User: The target is a velvet domain-containing protein from Purpureocillium, possibly just one domain of it. Where does this 63-residue minibinder sit?

Target: MLVRASYMAADCDTRRSFTHPEAHHQHQLHEPLVTTTATSSTTTINTVNNTNNDDNNNTRSTMPDFQIGVQPPKKVQAGAYLYPPVVAKHSVRHSQSTGDVDYFATAVLLDRRGAVVDGYLEGTKAASRYEVAASGSSGSKAASSSFVFPFADLSIAHAGTFTIRIDVYQFLPGDYAGAELVAQLSTRTVSVVAGETATESPSSDERSLMRKARDAGLPLLPA

Starting binder: MSEEEFFSIAKAFEDRLTEEELKEFKEITGSVSNLEEFKEKVKNSKLQKSDPIKTAVDFLEQR

This is the structural model for those sequences.
Amino acid sequence: MLVRASYMAADCDTRRSFTHPEAHHQHQLHEPLVTTTATSSTTTINTVNNTNNDDNNNTRSTMPDFQIGVQPPKKVQAGAYLYPPVVAKHSVRHSQSTGDVDYFATAVLLDRRGAVVDGYLEGTKAASRYEVAASGSSGSKAASSSFVFPFADLSIAHAGTFTIRIDVYQFLPGDYAGAELVAQLSTRTVSVVAGETATESPSSDERSLMRKARDAGLPLLPA
Amino acid sequence: MSEEEFFSIAKAFEDRLTEEELKEFKEITGSVSNLEEFKEKVKNSKLQKSDPIKTAVDFLEQR
């Protein structure tokens, strides 16, 4: 399998159609470390330039629109399904986001140096965006909506220490312009070992998101 | 799935290909009009074992 780091995704401004082309996210300062976690990844997009990325000016207090909503286990047996499952989350304020734009995400395995490792990550490695919280979008409250990109059947075939990077793409279904990368999110580290491992429990926030996804009809556990 | 959607999604996977794979990918996508034709040409190409291409095909089949 051959994937190259030449794919940097620091591309062209994947956010221009979504926001202004900058993402200086600014500062995620309350995050204790702002390194490869999903939060800082959102600023990577495009590029750009602003530090690790993303949007520069924007908004008032730029919150990341994309996050890892459910983290994989810290330790798992090689070949076993990852539980909890990886789920990325997209929070959208109730502003005119039309049905003209669509999204999908891919999952890519990275080693300790951040290099892509092909062939070790198994399962369904791309997912569409699904809405899971219709209540917040009811007309009488201008709430935000929540969407997820579920990766429910992943496993890692060989032992080692990895992270999973979720790349989120935006595209216009009726347009040949091509999908654009708008976020890159990294999970916590997963240590994959040969022997059996204890089952890990998701946090209460993660369980809440998983329940919303199951209520929306998304199977989050392999059969 | 429309032809436009197919090409827009498939384009996301170009950056994950080697230079040789990318050349073959562009040749194949320039000669097909839909996913089924793409899958047939991939079976007979160097892309058959490419992880990004397998990911793309699996995803496009679900849509």

Model: Binder helix 1 lies across the target's strand residues Phe104, Thr106, Tyr169 and Phe171 and its loop from Leu172 to Ala179. Helix 4 meets target Phe104 and Lys125 through Ser128. All structures and binding effects here are computed, not measured.

User: Does p.Glu21Val+p.Asp51Ile in the binder do anything to binding at all?

Model: Yes, it is predicted to weaken it greatly, leaving no reliable pose. Binder Glu21 has no stable contact, but Asp51 forms a salt bridge with target Lys125. Isoleucine cannot, which may outweigh relieving repulsion from target Asp118.

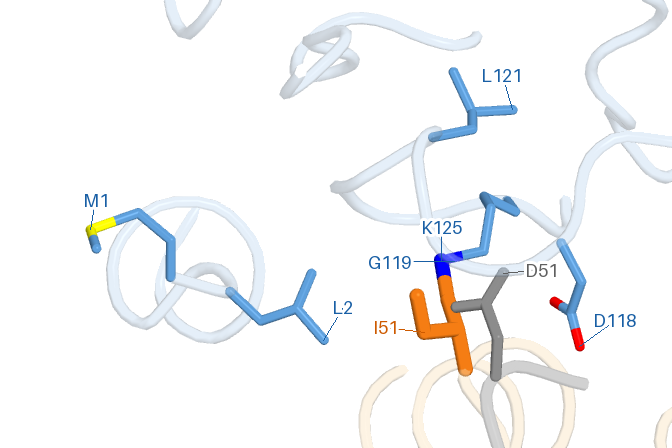
Binder p.Asp51Ile near target Asp118 and Lys125, with the old side chain gray, the new one orange and target residues blue. These views use one predicted model apiece and draw its polar contacts as dashes; the discussion ignores those that don't recur across predictions.

User: With p.Glu4Asn+p.Phe7Ile, is binding tightened or loosened?

Model: Loosened, by the look of the model. Binder Asn4 loses target Asp175, and Ile7 only grazes target Tyr176, where Phe7 rests. Binder Glu3 also leaves Tyr176, and Ser8 leaves target Phe171. A broad ring may support this loop better than a branched side chain.

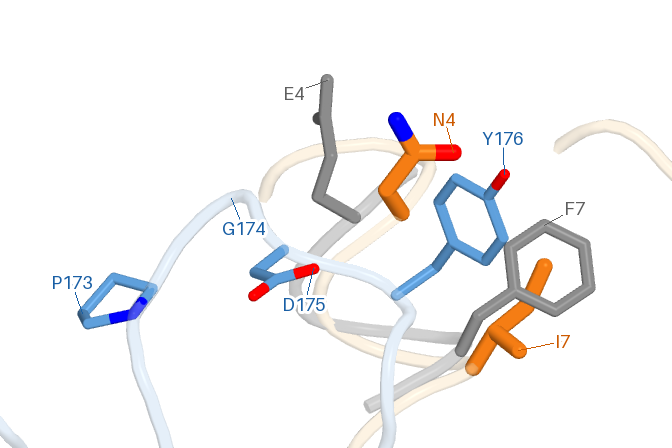
Binder p.Glu4Asn+p.Phe7Ile beside target Gly174, Asp175 and Tyr176.

User: Should p.Glu4Ala+p.Arg16Lys go into the affinity-maturation round?

Model: Yes; it is predicted to boost binding and becomes the running best. Binder Ala4 keeps its contacts with target Gly174, Asp175 and Tyr176 while removing an acid beside Asp175. Where binder Arg16 merely brushes target Val108, Lys16 hydrogen-bonds to target Thr106 and pairs with Asp167, despite nearby Arg165. Either mutation could drive the gain.

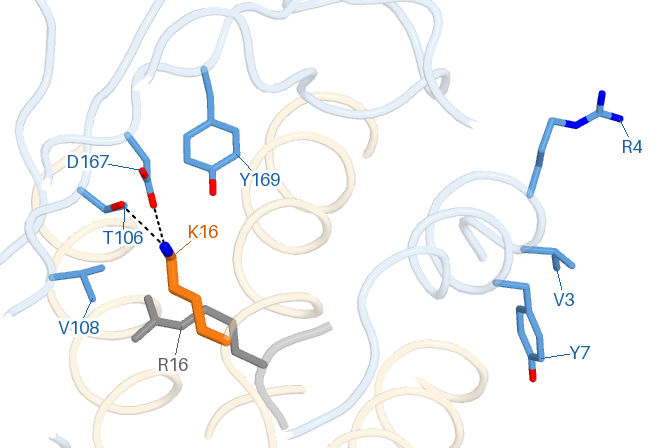
Binder p.Arg16Lys near target Thr106, Val108 and Asp167.

User: On that background, does p.Ala4Leu+p.Leu17Phe affect binding?

Model: Yes, predicted binding falls sharply, with no dependable pose. Leucine may crowd the target loop where binder Ala4 fits. Binder Leu17 has no lasting target contact, though phenylalanine could disturb the binder's fold.

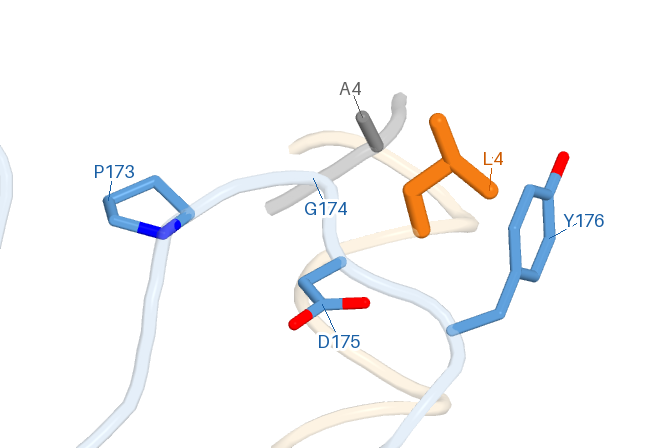
Binder p.Ala4Leu beside target Gly174, Asp175 and Tyr176.

User: Is binding tighter or looser with p.Lys11Arg+p.Phe13Met?

Model: Much looser in the prediction, which finds no convincing pose. Binder Lys11 rests on target Gly178, and Phe13 on target Thr106. Flexible methionine may replace the ring poorly, or arginine's larger tip may not suit the loop.

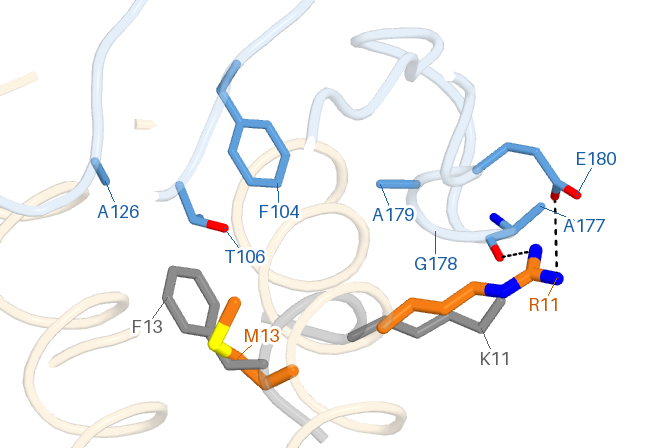
Binder p.Lys11Arg+p.Phe13Met near target Phe104, Thr106 and Gly178.

User: Is p.Val32Leu+p.Phe59Arg worth taking forward?

Model: No; it is expected to undermine binding severely, and its pose is uncertain. Binder Val32 makes no regular target contact, whereas Phe59 covers target Phe104 and Ala126 through Ser128. Putting a charge on this largely nonpolar patch is the likelier problem.

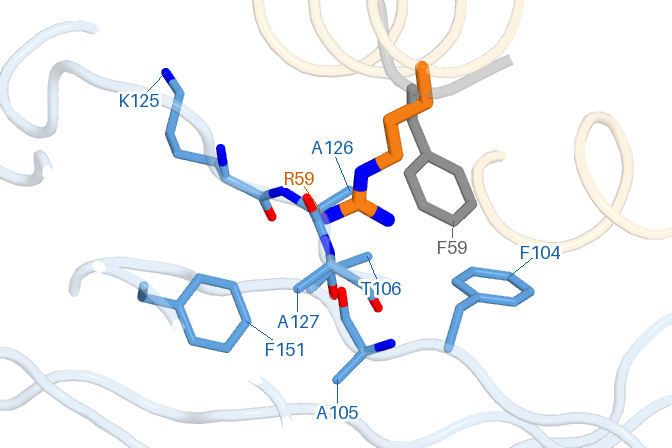
Binder p.Phe59Arg, laid onto the earlier design's pose, near target Phe104, Ala126 and Ala127.

User: Does p.Asp15Ala+p.Lys26Pro make any difference?

Model: Yes, it weakens predicted binding. Neither original residue holds the target steadily, and binder Ala15 just skims target Asp13. The pose shifts, and binder Lys11 leaves target Gly178. Proline may distort helix 2, acting indirectly.

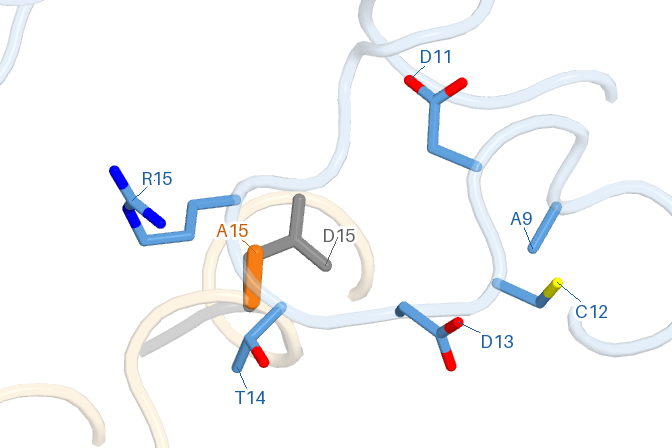
Binder p.Asp15Ala near target Cys12, Asp13 and Thr14.

User: Does p.Thr18Arg+p.Leu22Val tighten or loosen binding?

Model: Seemingly neither, in the model, so the running best stands. Binder Arg18 gains a salt bridge to target Asp118, while position 22 stays off the interface. As the pose shifts, binder Lys16 gains target Tyr169, but Lys11 loses target Gly178 and binder Glu5 nears the like-charged target Asp102. These changes may cancel.

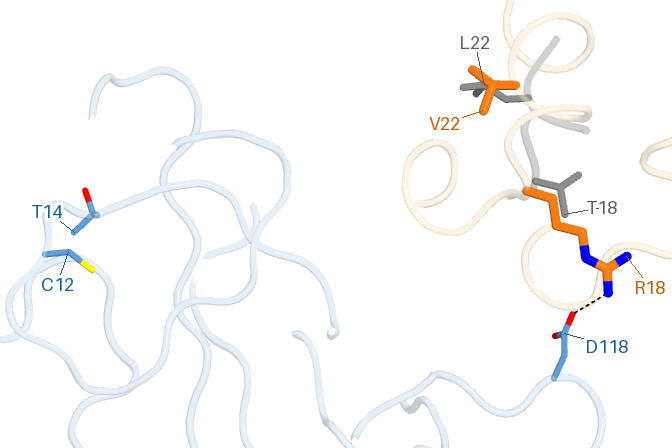
Binder p.Thr18Arg+p.Leu22Val with target Cys12, Thr14 and Asp118.

User: Does p.Ala4Ile+p.Lys26Ile belong in the maturation round?

Model: No; it appears to reduce predicted binding. Binder position 26 still makes no stable contact. Ile4 loses target Asp175, while binder Glu3 loses its hydrogen bond to target Tyr176 and Phe7 its packing there. The branched side chain may nudge the helix off the loop.

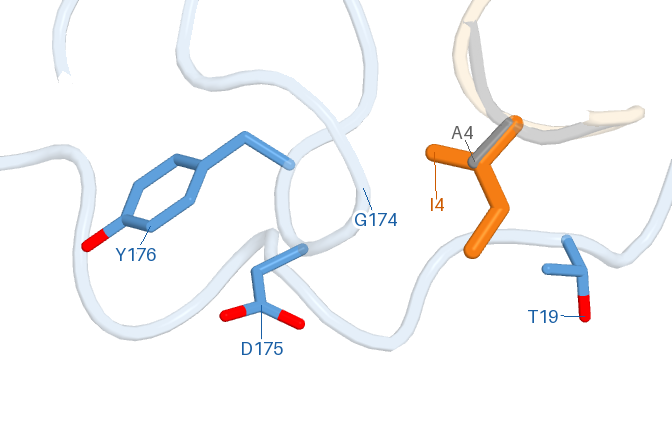
Binder p.Ala4Ile, with the old binder laid onto the new pose, beside target Gly174, Asp175 and Tyr176.

User: Does p.Glu5Asp+p.Ile9Tyr change binding?

Model: Yes, it is computed to weaken it greatly. Binder Asp5 trades target Phe171 for Pro173 and a hydrogen bond to Gly174's backbone. Binder Tyr9 retains Ile9's partners, target Phe104 and Phe171, but the pose shifts. The contacts don't explain so large a drop; tyrosine may be too bulky or polar here.

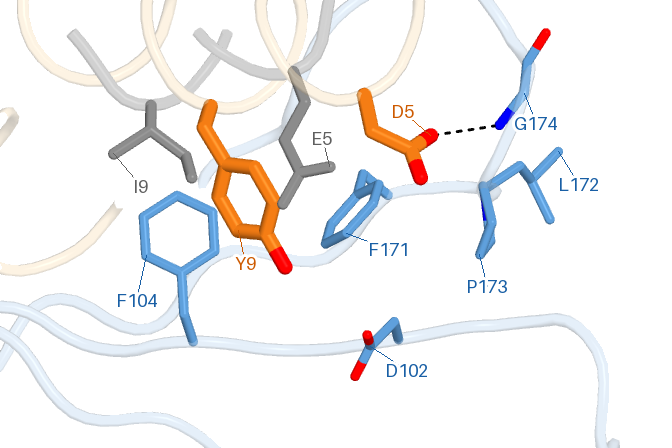
Binder p.Glu5Asp+p.Ile9Tyr near target Phe104, Phe171, Pro173 and Gly174.

User: With p.Glu5Ile+p.Phe59Ile, which way does binding go?

Model: It loosens greatly, by the prediction. Binder Ile5 adds target Pro173, while Ile59 loses target Ser128. Binder Gln62 gains hydrogen bonds to the target backbone, but helix 1 suffers: Ile9 leaves target Phe171, Ala12 leaves target Phe104, and Lys16 loses its hydrogen bond to target Thr106. Phe59's ring may help seat both helices.

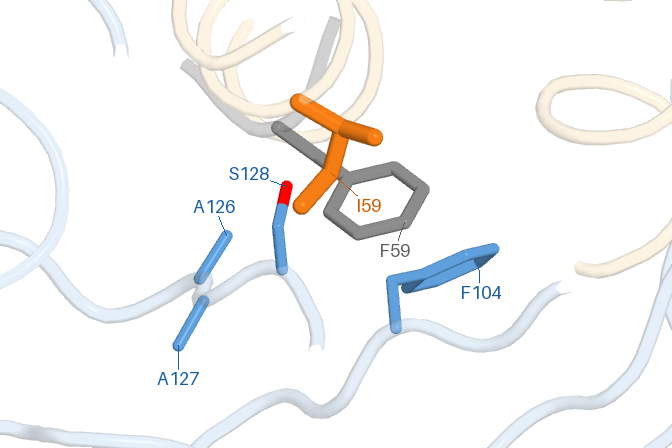
Binder p.Phe59Ile, with the old binder laid onto the new pose, near target Phe104, Ala126 and Ser128.

User: Should p.Ala12Gly+p.Asp51Glu go forward?

Model: Yes; it improves predicted binding and becomes the running best. Binder Ala12 packs against target Phe104 and Tyr169, whereas Gly12 hydrogen-bonds to Tyr169 through its backbone. Binder Asp15 and Lys16 also gain contacts with that tyrosine, perhaps because losing the methyl lets the helix settle closer. Binder Glu51 keeps the salt bridge to target Lys125, and its extra reach may contribute too.

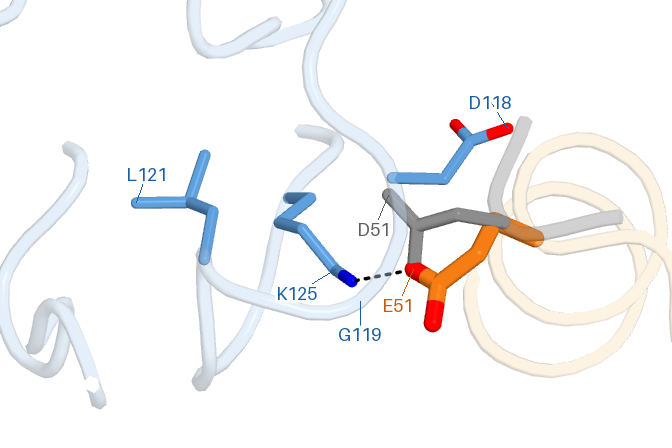
Binder p.Asp51Glu near target Asp118 and Lys125.

User: From there, does p.Ala4Gly+p.Phe7Glu do anything to binding?

Model: Yes, it weakens modelled binding sharply. Binder Gly4 loses target Gly174 and hardly reaches Asp175 and Tyr176. Binder Glu7 still meets Tyr176, but with an acid replacing the ring. Both plausibly remove useful nonpolar surface, and glycine may also destabilize the helix.

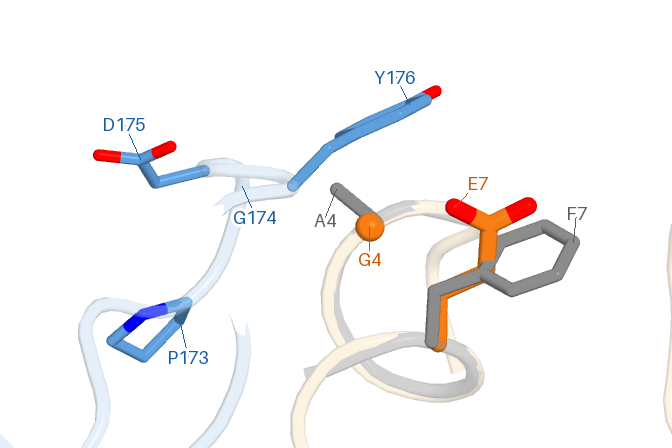
Binder p.Ala4Gly+p.Phe7Glu beside target Gly174, Asp175 and Tyr176.

User: Is binding tightened or loosened by p.Ser8Leu+p.Leu22Arg?

Model: Greatly loosened, the model suggests. Binder position 22 stays clear of the target. Leu8 adds target Pro173 but cannot make serine's hydrogen bond to the backbone of target Asp175. Binder Glu3 and Ala4 also lose loop contacts, as though leucine wedges the helix away.

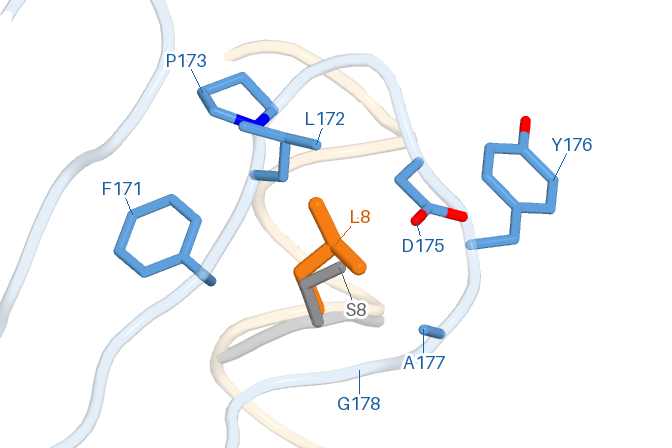
Binder p.Ser8Leu near target Phe171, Pro173, Asp175 and Gly178.

User: Should p.Ala4Val+p.Lys11Gln enter affinity maturation?

Model: No; it is predicted to undermine binding. Both binder positions keep their loop partners, but the pose shifts, Glu3 leaves target Tyr176, and Gly12 loses its hydrogen bond to target Tyr169. Valine's bulk or the lost charge could be responsible.

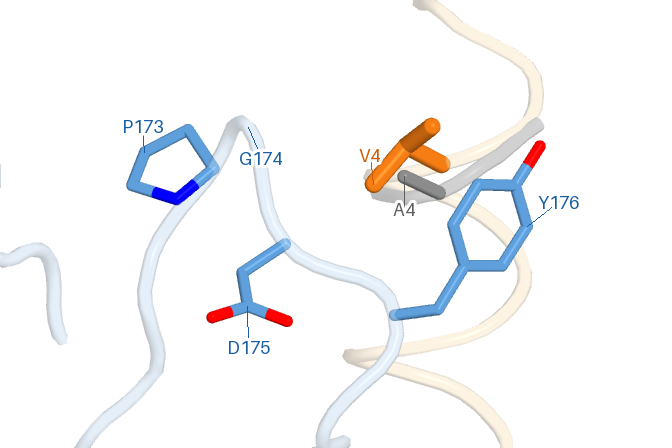
Binder p.Ala4Val beside target Gly174, Asp175 and Tyr176.

User: Which design is best overall, and what does this target want?

Model: The best carries p.Glu4Ala+p.Ala12Gly+p.Arg16Lys+p.Asp51Glu. It is predicted to bind better than the start, with a confidently modelled interface.

Final binder: MSEAEFFSIAKGFEDKLTEEELKEFKEITGSVSNLEEFKEKVKNSKLQKSEPIKTAVDFLEQR

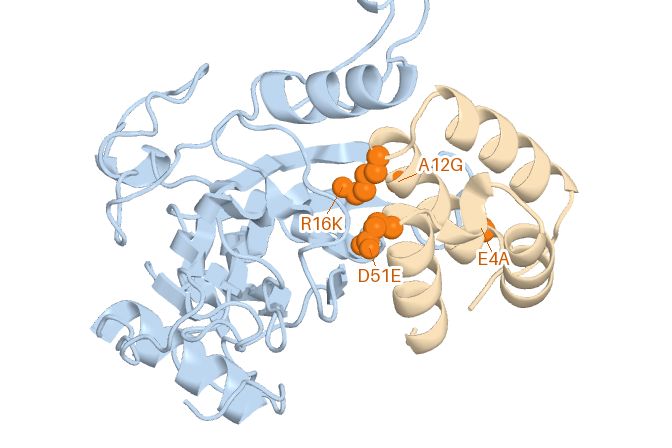
The whole final complex, with the target pale blue, the binder pale orange and side chains that differ from the start as orange spheres.

Mutations come in pairs, so each position's role is inferred. The predictions favor small binder residues where helix 1 approaches closely: Ala4 and hydrogen-bonding Ser8 at the target loop, and Gly12 at target Tyr169. They favor nonpolar packing from binder Phe7 on target Tyr176, and from Ile9, Phe13 and Phe59 around target Phe104. Complementary charges complete the interface: binder Lys16 with target Asp167, Glu51 with target Lys125, and the untested Arg63 with target Asp102.

They disfavor glycine or larger nonpolar residues at binder position 4, bulk at 8 and 9, replacing the three interface phenylalanines, and losing the acid at 51. An added contact is no guarantee of predicted gain, especially if helix 1 loses its hold on the target loop.